The surface we are looking at belongs to dihydrofolate reductase from Haloferacaceae. Our binder covers a patch made mostly of loops, with a little helix and strand alongside, where acidic side chains and a few arginines mingle with prolines and a phenylalanine.

Here is the target: MTLIAVAAMTEDRIVADASGVPWDHPEDVRQYKRRVADAPVIVGRTTYEGMRPDPPGRRQIVLSRSAPTYPEATATVVDGVEAALAAVDEGETVYVIGGGQVYEAFLPHYDTMVLTVVEDEIEPTAEMRFFPAWDRSAWTLTRTDDSYDGFRIEFWERDESTAD

And here is our starting design, a helical minibinder of 84 residues: QSEEEEEELFQAFQFVDGSDLYAMRKVRRARREGDEEALREHRAKLRQRRREGAEKLRALKERLRNPRHRARVQRAVEAFEALQ

The predicted pose of the binder on its target:
Amino acid sequence: MTLIAVAAMTEDRIVADASGVPWDHPEDVRQYKRRVADAPVIVGRTTYEGMRPDPPGRRQIVLSRSAPTYPEATATVVDGVEAALAAVDEGETVYVIGGGQVYEAFLPHYDTMVLTVVEDEIEPTAEMRFFPAWDRSAWTLTRTDDSYDGFRIEFWERDESTAD
Amino acid sequence: QSEEEEEELFQAFQFVDGSDLYAMRKVRRARREGDEEALREHRAKLRQRRREGAEKLRALKERLRNPRHRARVQRAVEAFEALQ
Repeated sequence: MTLIAVAAMTEDRIVADASGVPWDHPEDVRQYKRRVADAPVIVGRTTYEGMRPDPPGRRQIVLSRSAPTYPEATATVVDGVEAALAAVDEGETVYVIGGGQVYEAFLPHYDTMVLTVVEDEIEPTAEMRFFPAWDRSAWTLTRTDDSYDGFRIEFWERDESTAD
Repeated sequence: QSEEEEEELFQAFQFVDGSDLYAMRKVRRARREGDEEALREHRAKLRQRRREGAEKLRALKERLRNPRHRARVQRAVEAFEALQ
């Protein structure tokens, strides 16, 4: 399986504050929804509930330690990282779409990160959620799409190990 | 218990790191622009945020029960103070 993080953040890695996403870039939202449209997505319960009744992706793997029931036939609730990974076939591409705790929990497993970096300057506060810092020596920025106004999209790939 | 502590560590580390990056970017911008008044102001804010970050990490360490978590926080405090 191929695991890809999809996130939007500031230069300081803010992904959300207490009220949600503190910017408005509808072109970014449209492009990420197109990116994930035909694939399973992994998403935290709180984020999933804000996306109902029209969540992105072909199928939603919802992380929750409780066992909520959803009427949507496309949603499956799992209770952790291992259960989420087990719910996806080995040949599939799967996207992680947040929120902040979910991005961190899957960081050891990402093969690729597709990161929108917004130009908005927002001062960090303790109540905010962040995308996890990653080891830049283990990752390569392979492409940047800067054709949008107000943000760019960075494509990061995990380097292959050179230790045999 | 251990998973709840791990989450608390992650949130604290990311906030402290993000806050430092933000403050450093303001300092670097003021330096590039030659704005000496802004540079002095942002350097002072950077020092203040670093002291506050170290204090928050020390307070977190006092609440942690897991000795591995306490050691991780202590190393972060030491690394952060070395930036002074």

All the structures and binding outcomes I describe are computed, and none is measured. The binder's first helix makes nearly all the contacts, and we compare each mutant with the best design so far, which I call the parent.

We begin with L21Q, which, compared with the parent, produces tighter predicted binding. The binder's Leu21 only grazes the target's Asp12 and Arg13, and glutamine just brushes that aspartate. A polar side chain may suit these charged neighbors better, but the contacts hardly explain the gain. We carry L21Q forward.

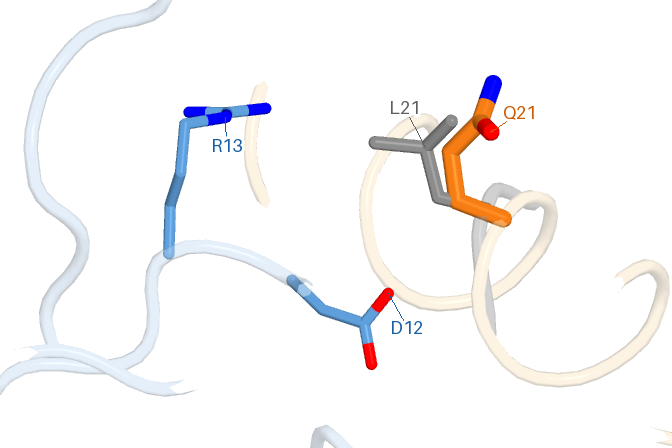
L21Q is shown near the target's Asp12 and Arg13, with the old side chain gray, the new one orange and target residues blue. Only one of the repeated predictions is pictured each time, with dashes for its possible hydrogen bonds; the text counts only contacts that most of the models share.

Next is Y22S, and it seems from the prediction that this mutant binds far less strongly than the parent. The binder's Tyr22 lies against the target's Asp12, Ile122, Glu123 and Pro124, spanning two loops. With serine, the binder has no reliable placement, presumably because so small a side chain cannot replace the ring's broad surface.

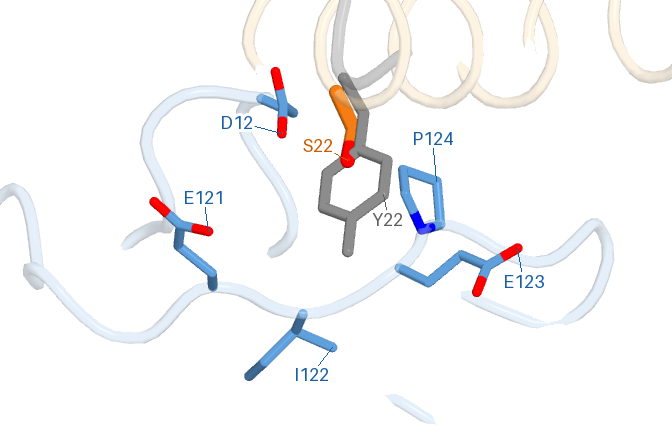
Y22S is laid onto the parent's pose, beside the target's Asp12 and Glu121 through Pro124.

With Y22P+R25K+K26S, the binder likely ranks far below the parent in predicted affinity. Besides removing the tyrosine, we alter the binder's Arg25 and Lys26, which form salt bridges to the target's Asp12 and Glu121, respectively. No convincing complex emerges. Losing the ring could be enough, and proline tends to disrupt a helix, but we cannot separate these effects.

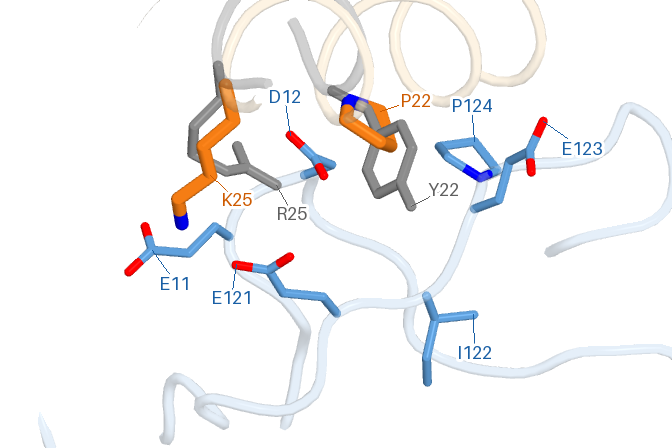
Y22P and R25K are overlaid on the parent's pose, near the target's Asp12, Glu121 and Pro124.

Once D17Y+G18E+R49Y is in the sequence, computed affinity is much lower. In the parent, Asp17 pairs with the target's Arg13, Arg49 pairs with the target's Glu123, and Gly18 skims the target's Asp12 and Pro124. The mutant's position is uncertain. It gives up both charge pairs and may push a glutamate toward an aspartate, and any of these could hurt.

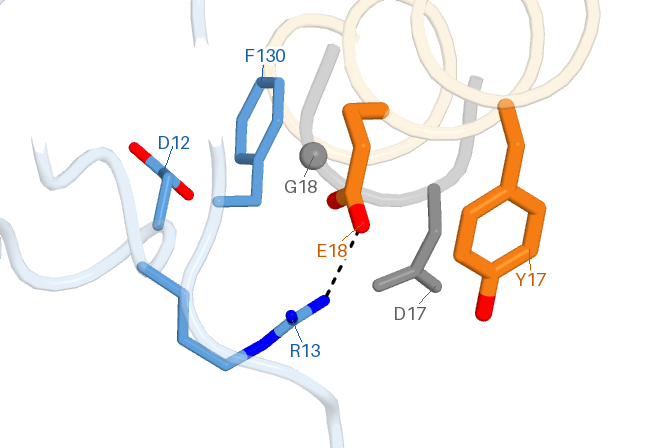
G18E and D17Y appear with the target's Asp12, Arg13 and Phe130.

In the Q14V+F15V+R29Q mutant, predicted recognition of the target is far poorer. The parent's Gln14 hydrogen-bonds to the target's Arg13, its Phe15 covers the target's Pro124, Thr125, Ala126 and Phe130, and its Arg29 pairs with the target's Glu121. After the swaps, we have no trustworthy arrangement to inspect. Valine offers less surface than phenylalanine and is a poor helix former, though the lost charge may matter too.

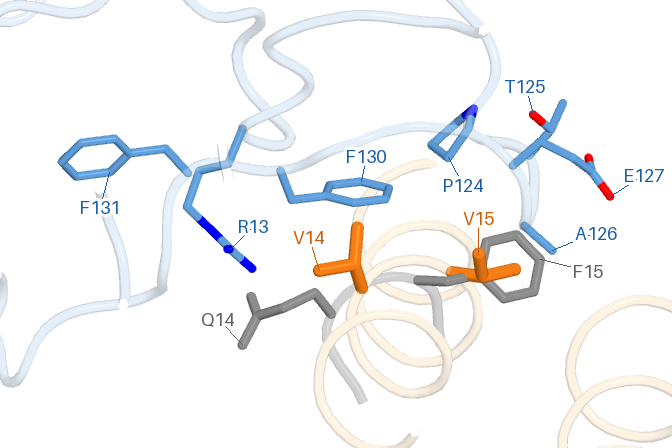
Q14V and F15V are placed on the parent's pose, by the target's Arg13, Pro124 and Phe130.

Incorporating G18A is predicted to boost affinity greatly. Where the binder's glycine scarcely reaches the target, alanine rests against the target's Pro124 and Phe130. Its methyl group probably fills a small gap beside those rings, and alanine also favors a helix more than glycine does. This mutant becomes the parent.

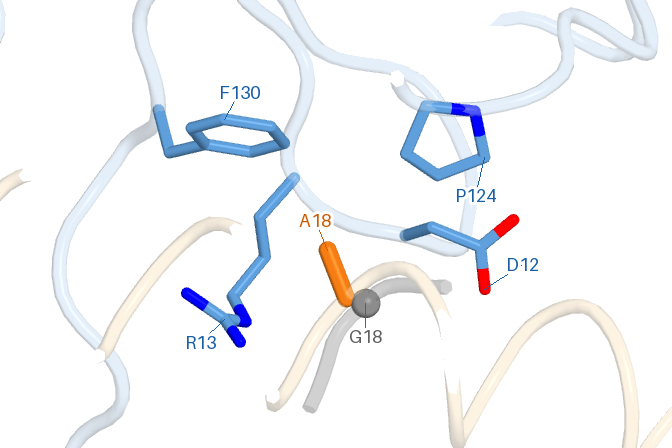
G18A is shown among the target's Asp12, Arg13, Pro124 and Phe130.

K56M, in the binder's second helix, produces predicted binding about equivalent to the parent's. The lysine only grazes the target's Ala126, and methionine makes no lasting contact. Elsewhere there is some reshuffling: for instance, the binder's Gln11 meets the target's Arg129, while its Tyr22 leaves the target's Ile122. Position 56 looks peripheral, and we keep the parent.

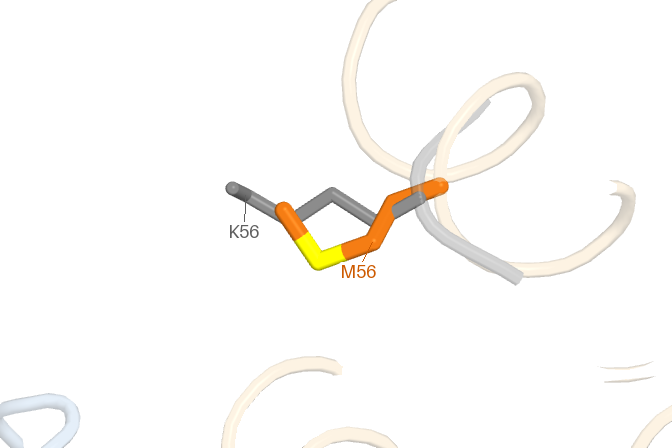
K56M is shown with the old binder laid onto the new pose, and no target residue near enough to draw.

Now take Q14S+A18S+K56W, which seems in the model to bind more strongly than the parent. The binder's Ser18 keeps alanine's contacts and adds a hydrogen bond to the backbone of the target's Asp12. Its Ser14 stays against the target's Phe130 but gives up glutamine's hydrogen bonds to the target's Arg13 and Ala133, and its Trp56 merely brushes the target's Ala126.

Farther along, the binder's Glu7 gains a salt bridge to the target's Arg65, and its Gln11 bonds to the target's backbone at Ala126. The new hydroxyl at position 18 is an attractive explanation, but no mutant isolates it. All three swaps go into the parent.

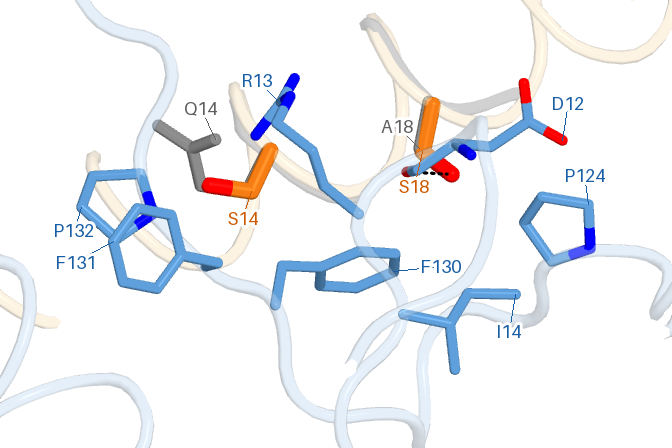
A18S and Q14S appear beside the target's Asp12, Arg13, Pro124 and Phe130.

With Q11F+S18T+R25K, the design is expected to rank far below the parent as a binder. The parent's Gln11 hydrogen-bonds to the target's backbone at Ala126 and Met128, which a phenylalanine side chain cannot do. Threonine may crowd the space that suits the binder's Ser18, and lysine may not reproduce its Arg25's contacts with the target's Glu11 and Asp12. With no dependable complex for the mutant, these remain possibilities.

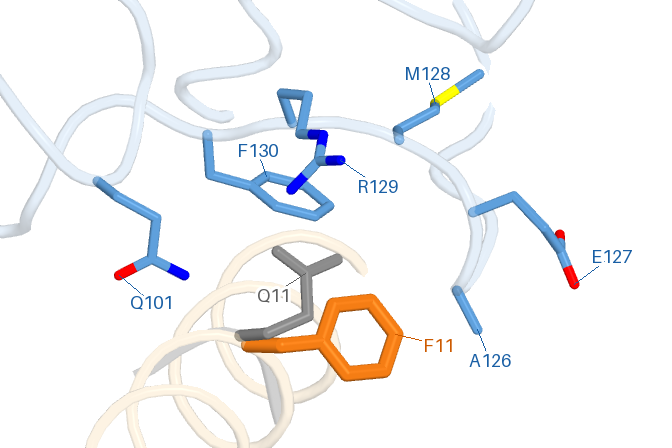
Q11F is overlaid on the parent's pose, near the target's Ala126, Met128 and Phe130.

Once Q11I alone is in the sequence, expected affinity is much lower. Glutamine's amide reaches the target's backbone while its side chain leans on the target's Phe130; with isoleucine, the binder finds no clear seat. The lost hydrogen bonds are a likely cause. Their loss could also account for the previous mutant, so we cannot convict its threonine or lysine.

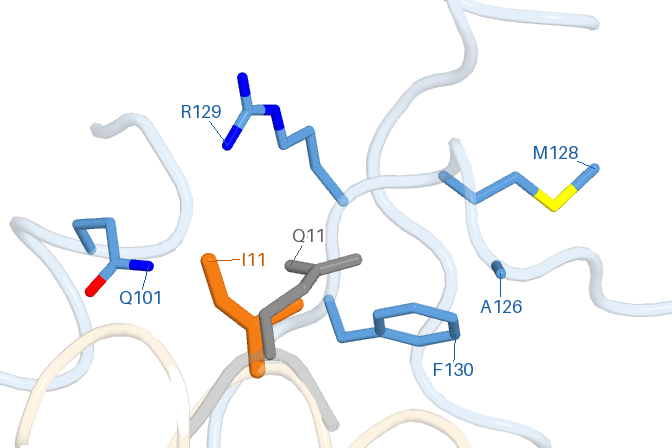
Q11I is laid onto the parent's pose, by the target's Gln101, Ala126, Met128 and Phe130.

In the F10L+Q21V+Y22K mutant, modelled recognition is far poorer. The parent's Phe10 sits against the target's Gly100, Gln101, Glu104 and Pro132, its Gln21 makes only slight contact, and its Tyr22 spans the two loops. The mutant cannot be placed with confidence. That fits the other losses of the tyrosine, and tells us little about the remaining swaps individually.

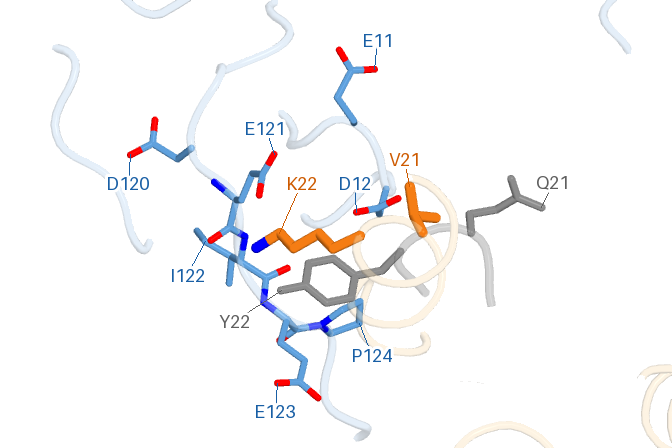
Y22K and Q21V are set on the parent's pose, near the target's Asp12 and Asp120 through Pro124.

Incorporating E3M+E7M+D17N is predicted to reduce affinity sharply. The binder's Glu3 and Glu7 both pair with the target's Arg65, and its Asp17 pairs with the target's Arg13. Of their neutral replacements, only Met7 keeps a steady contact, with the target's Gln101. The binder's Gln21 gains hydrogen bonds to the target's Glu11 and Asp12, but these apparently cannot make up for the salt bridges.

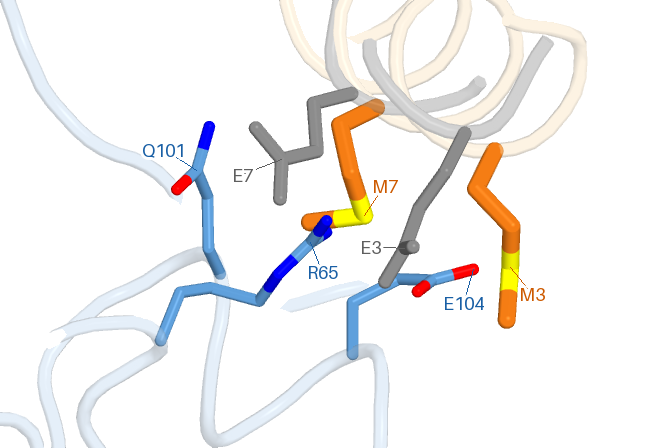
E7M and E3M are shown with the target's Arg65, Gln101 and Glu104.

S2T+E7A+S19F, set against the parent, produces roughly equivalent computed binding. Binder position 2 stays off the target, and alanine at 7 gives up the salt bridge to the target's Arg65. The binder's Phe19 settles on the target's Glu123 and Pro124, where serine hardly reaches, while its Arg49 loses its packing against that glutamate. So the binder's Glu7 looks dispensable, at least in this combination. The parent stays.

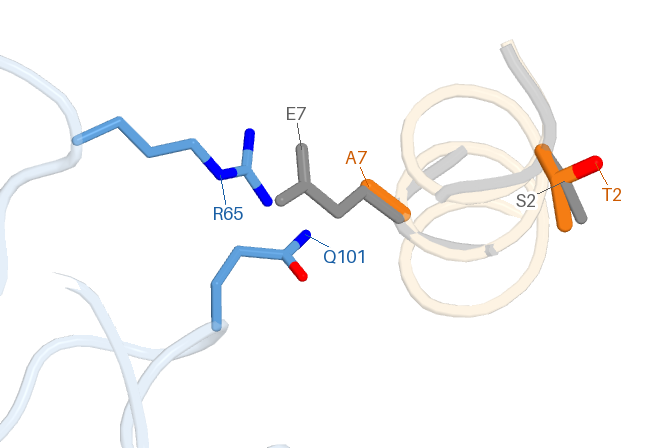
E7A and S2T appear with the target's Arg65 and Gln101.

The K26M mutant appears, by prediction, to bind about as strongly as the parent. Lysine's salt bridge to the target's Glu121 gives way to a faint contact, but the binder's Arg25 now pairs with that glutamate. A neighbor plausibly covers for the missing charge. We leave this swap behind.

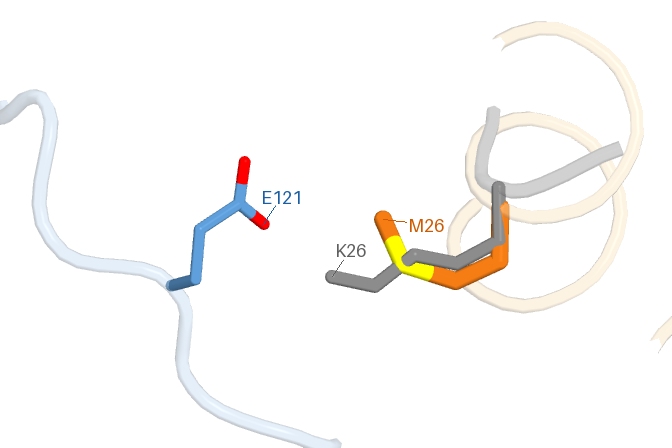
K26M is shown beside the target's Glu121.

With S19Y, the binder likely ranks alongside the parent in predicted affinity. Serine just skims the target's Pro124, whereas tyrosine lies against both that proline and the target's Glu123. As with phenylalanine here, the binder's Arg49 loses its packing against the glutamate, so we may simply be trading one contact for another. The parent is unchanged.

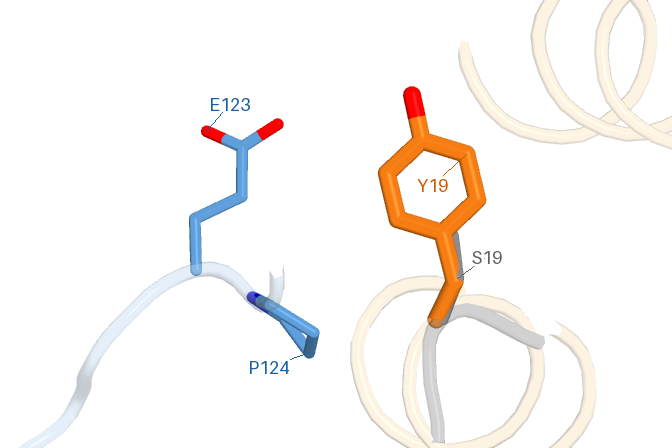
S19Y is shown next to the target's Glu123 and Pro124.

Our best design overall is therefore the starting sequence with Q14S+G18S+L21Q+K56W, and it is predicted to bind far better than the start, with a confidently modelled interface.

Here is its sequence: QSEEEEEELFQAFSFVDSSDQYAMRKVRRARREGDEEALREHRAKLRQRRREGAEWLRALKERLRNPRHRARVQRAVEAFEALQ

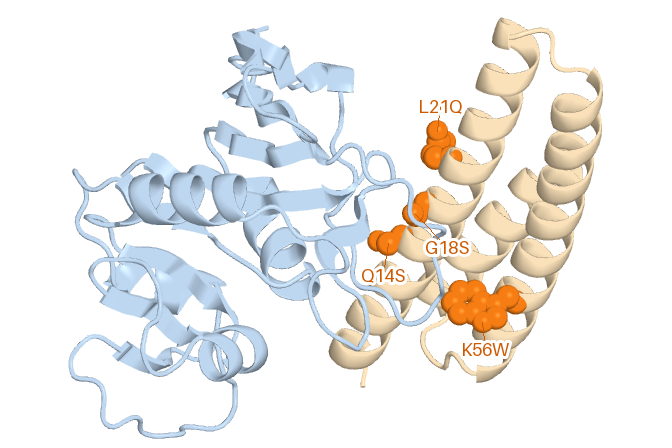
The whole final complex has the target in pale blue, the binder in pale orange and side chains that differ from the start as orange spheres.

So what does this target want? The predictions favor a helix that lays aromatic rings on its loops: the binder's Tyr22 most clearly, with Phe10 and Phe15 supported by their contacts and by combined swaps. They favor glutamine at binder position 11, bonding to the target's backbone, and a small side chain at 18, alanine or serine, tucked against the target's Pro124 and Phe130. Glutamine is preferred to leucine at 21, and serine is accommodated at 14.

Around that center, they favor complementary charges: binder acids at 3 and 17 facing the target's Arg65 and Arg13, and basic residues at 25, 29 and 49 facing its Asp12, Glu121 and Glu123, although none of these is tested alone. Binder positions 7, 19, 26 and 56 look more forgiving. What the predictions would have us avoid is removing the ring at 22, putting a hydrophobic side chain at 11, leaving glycine at 18, or stripping several salt bridges at once.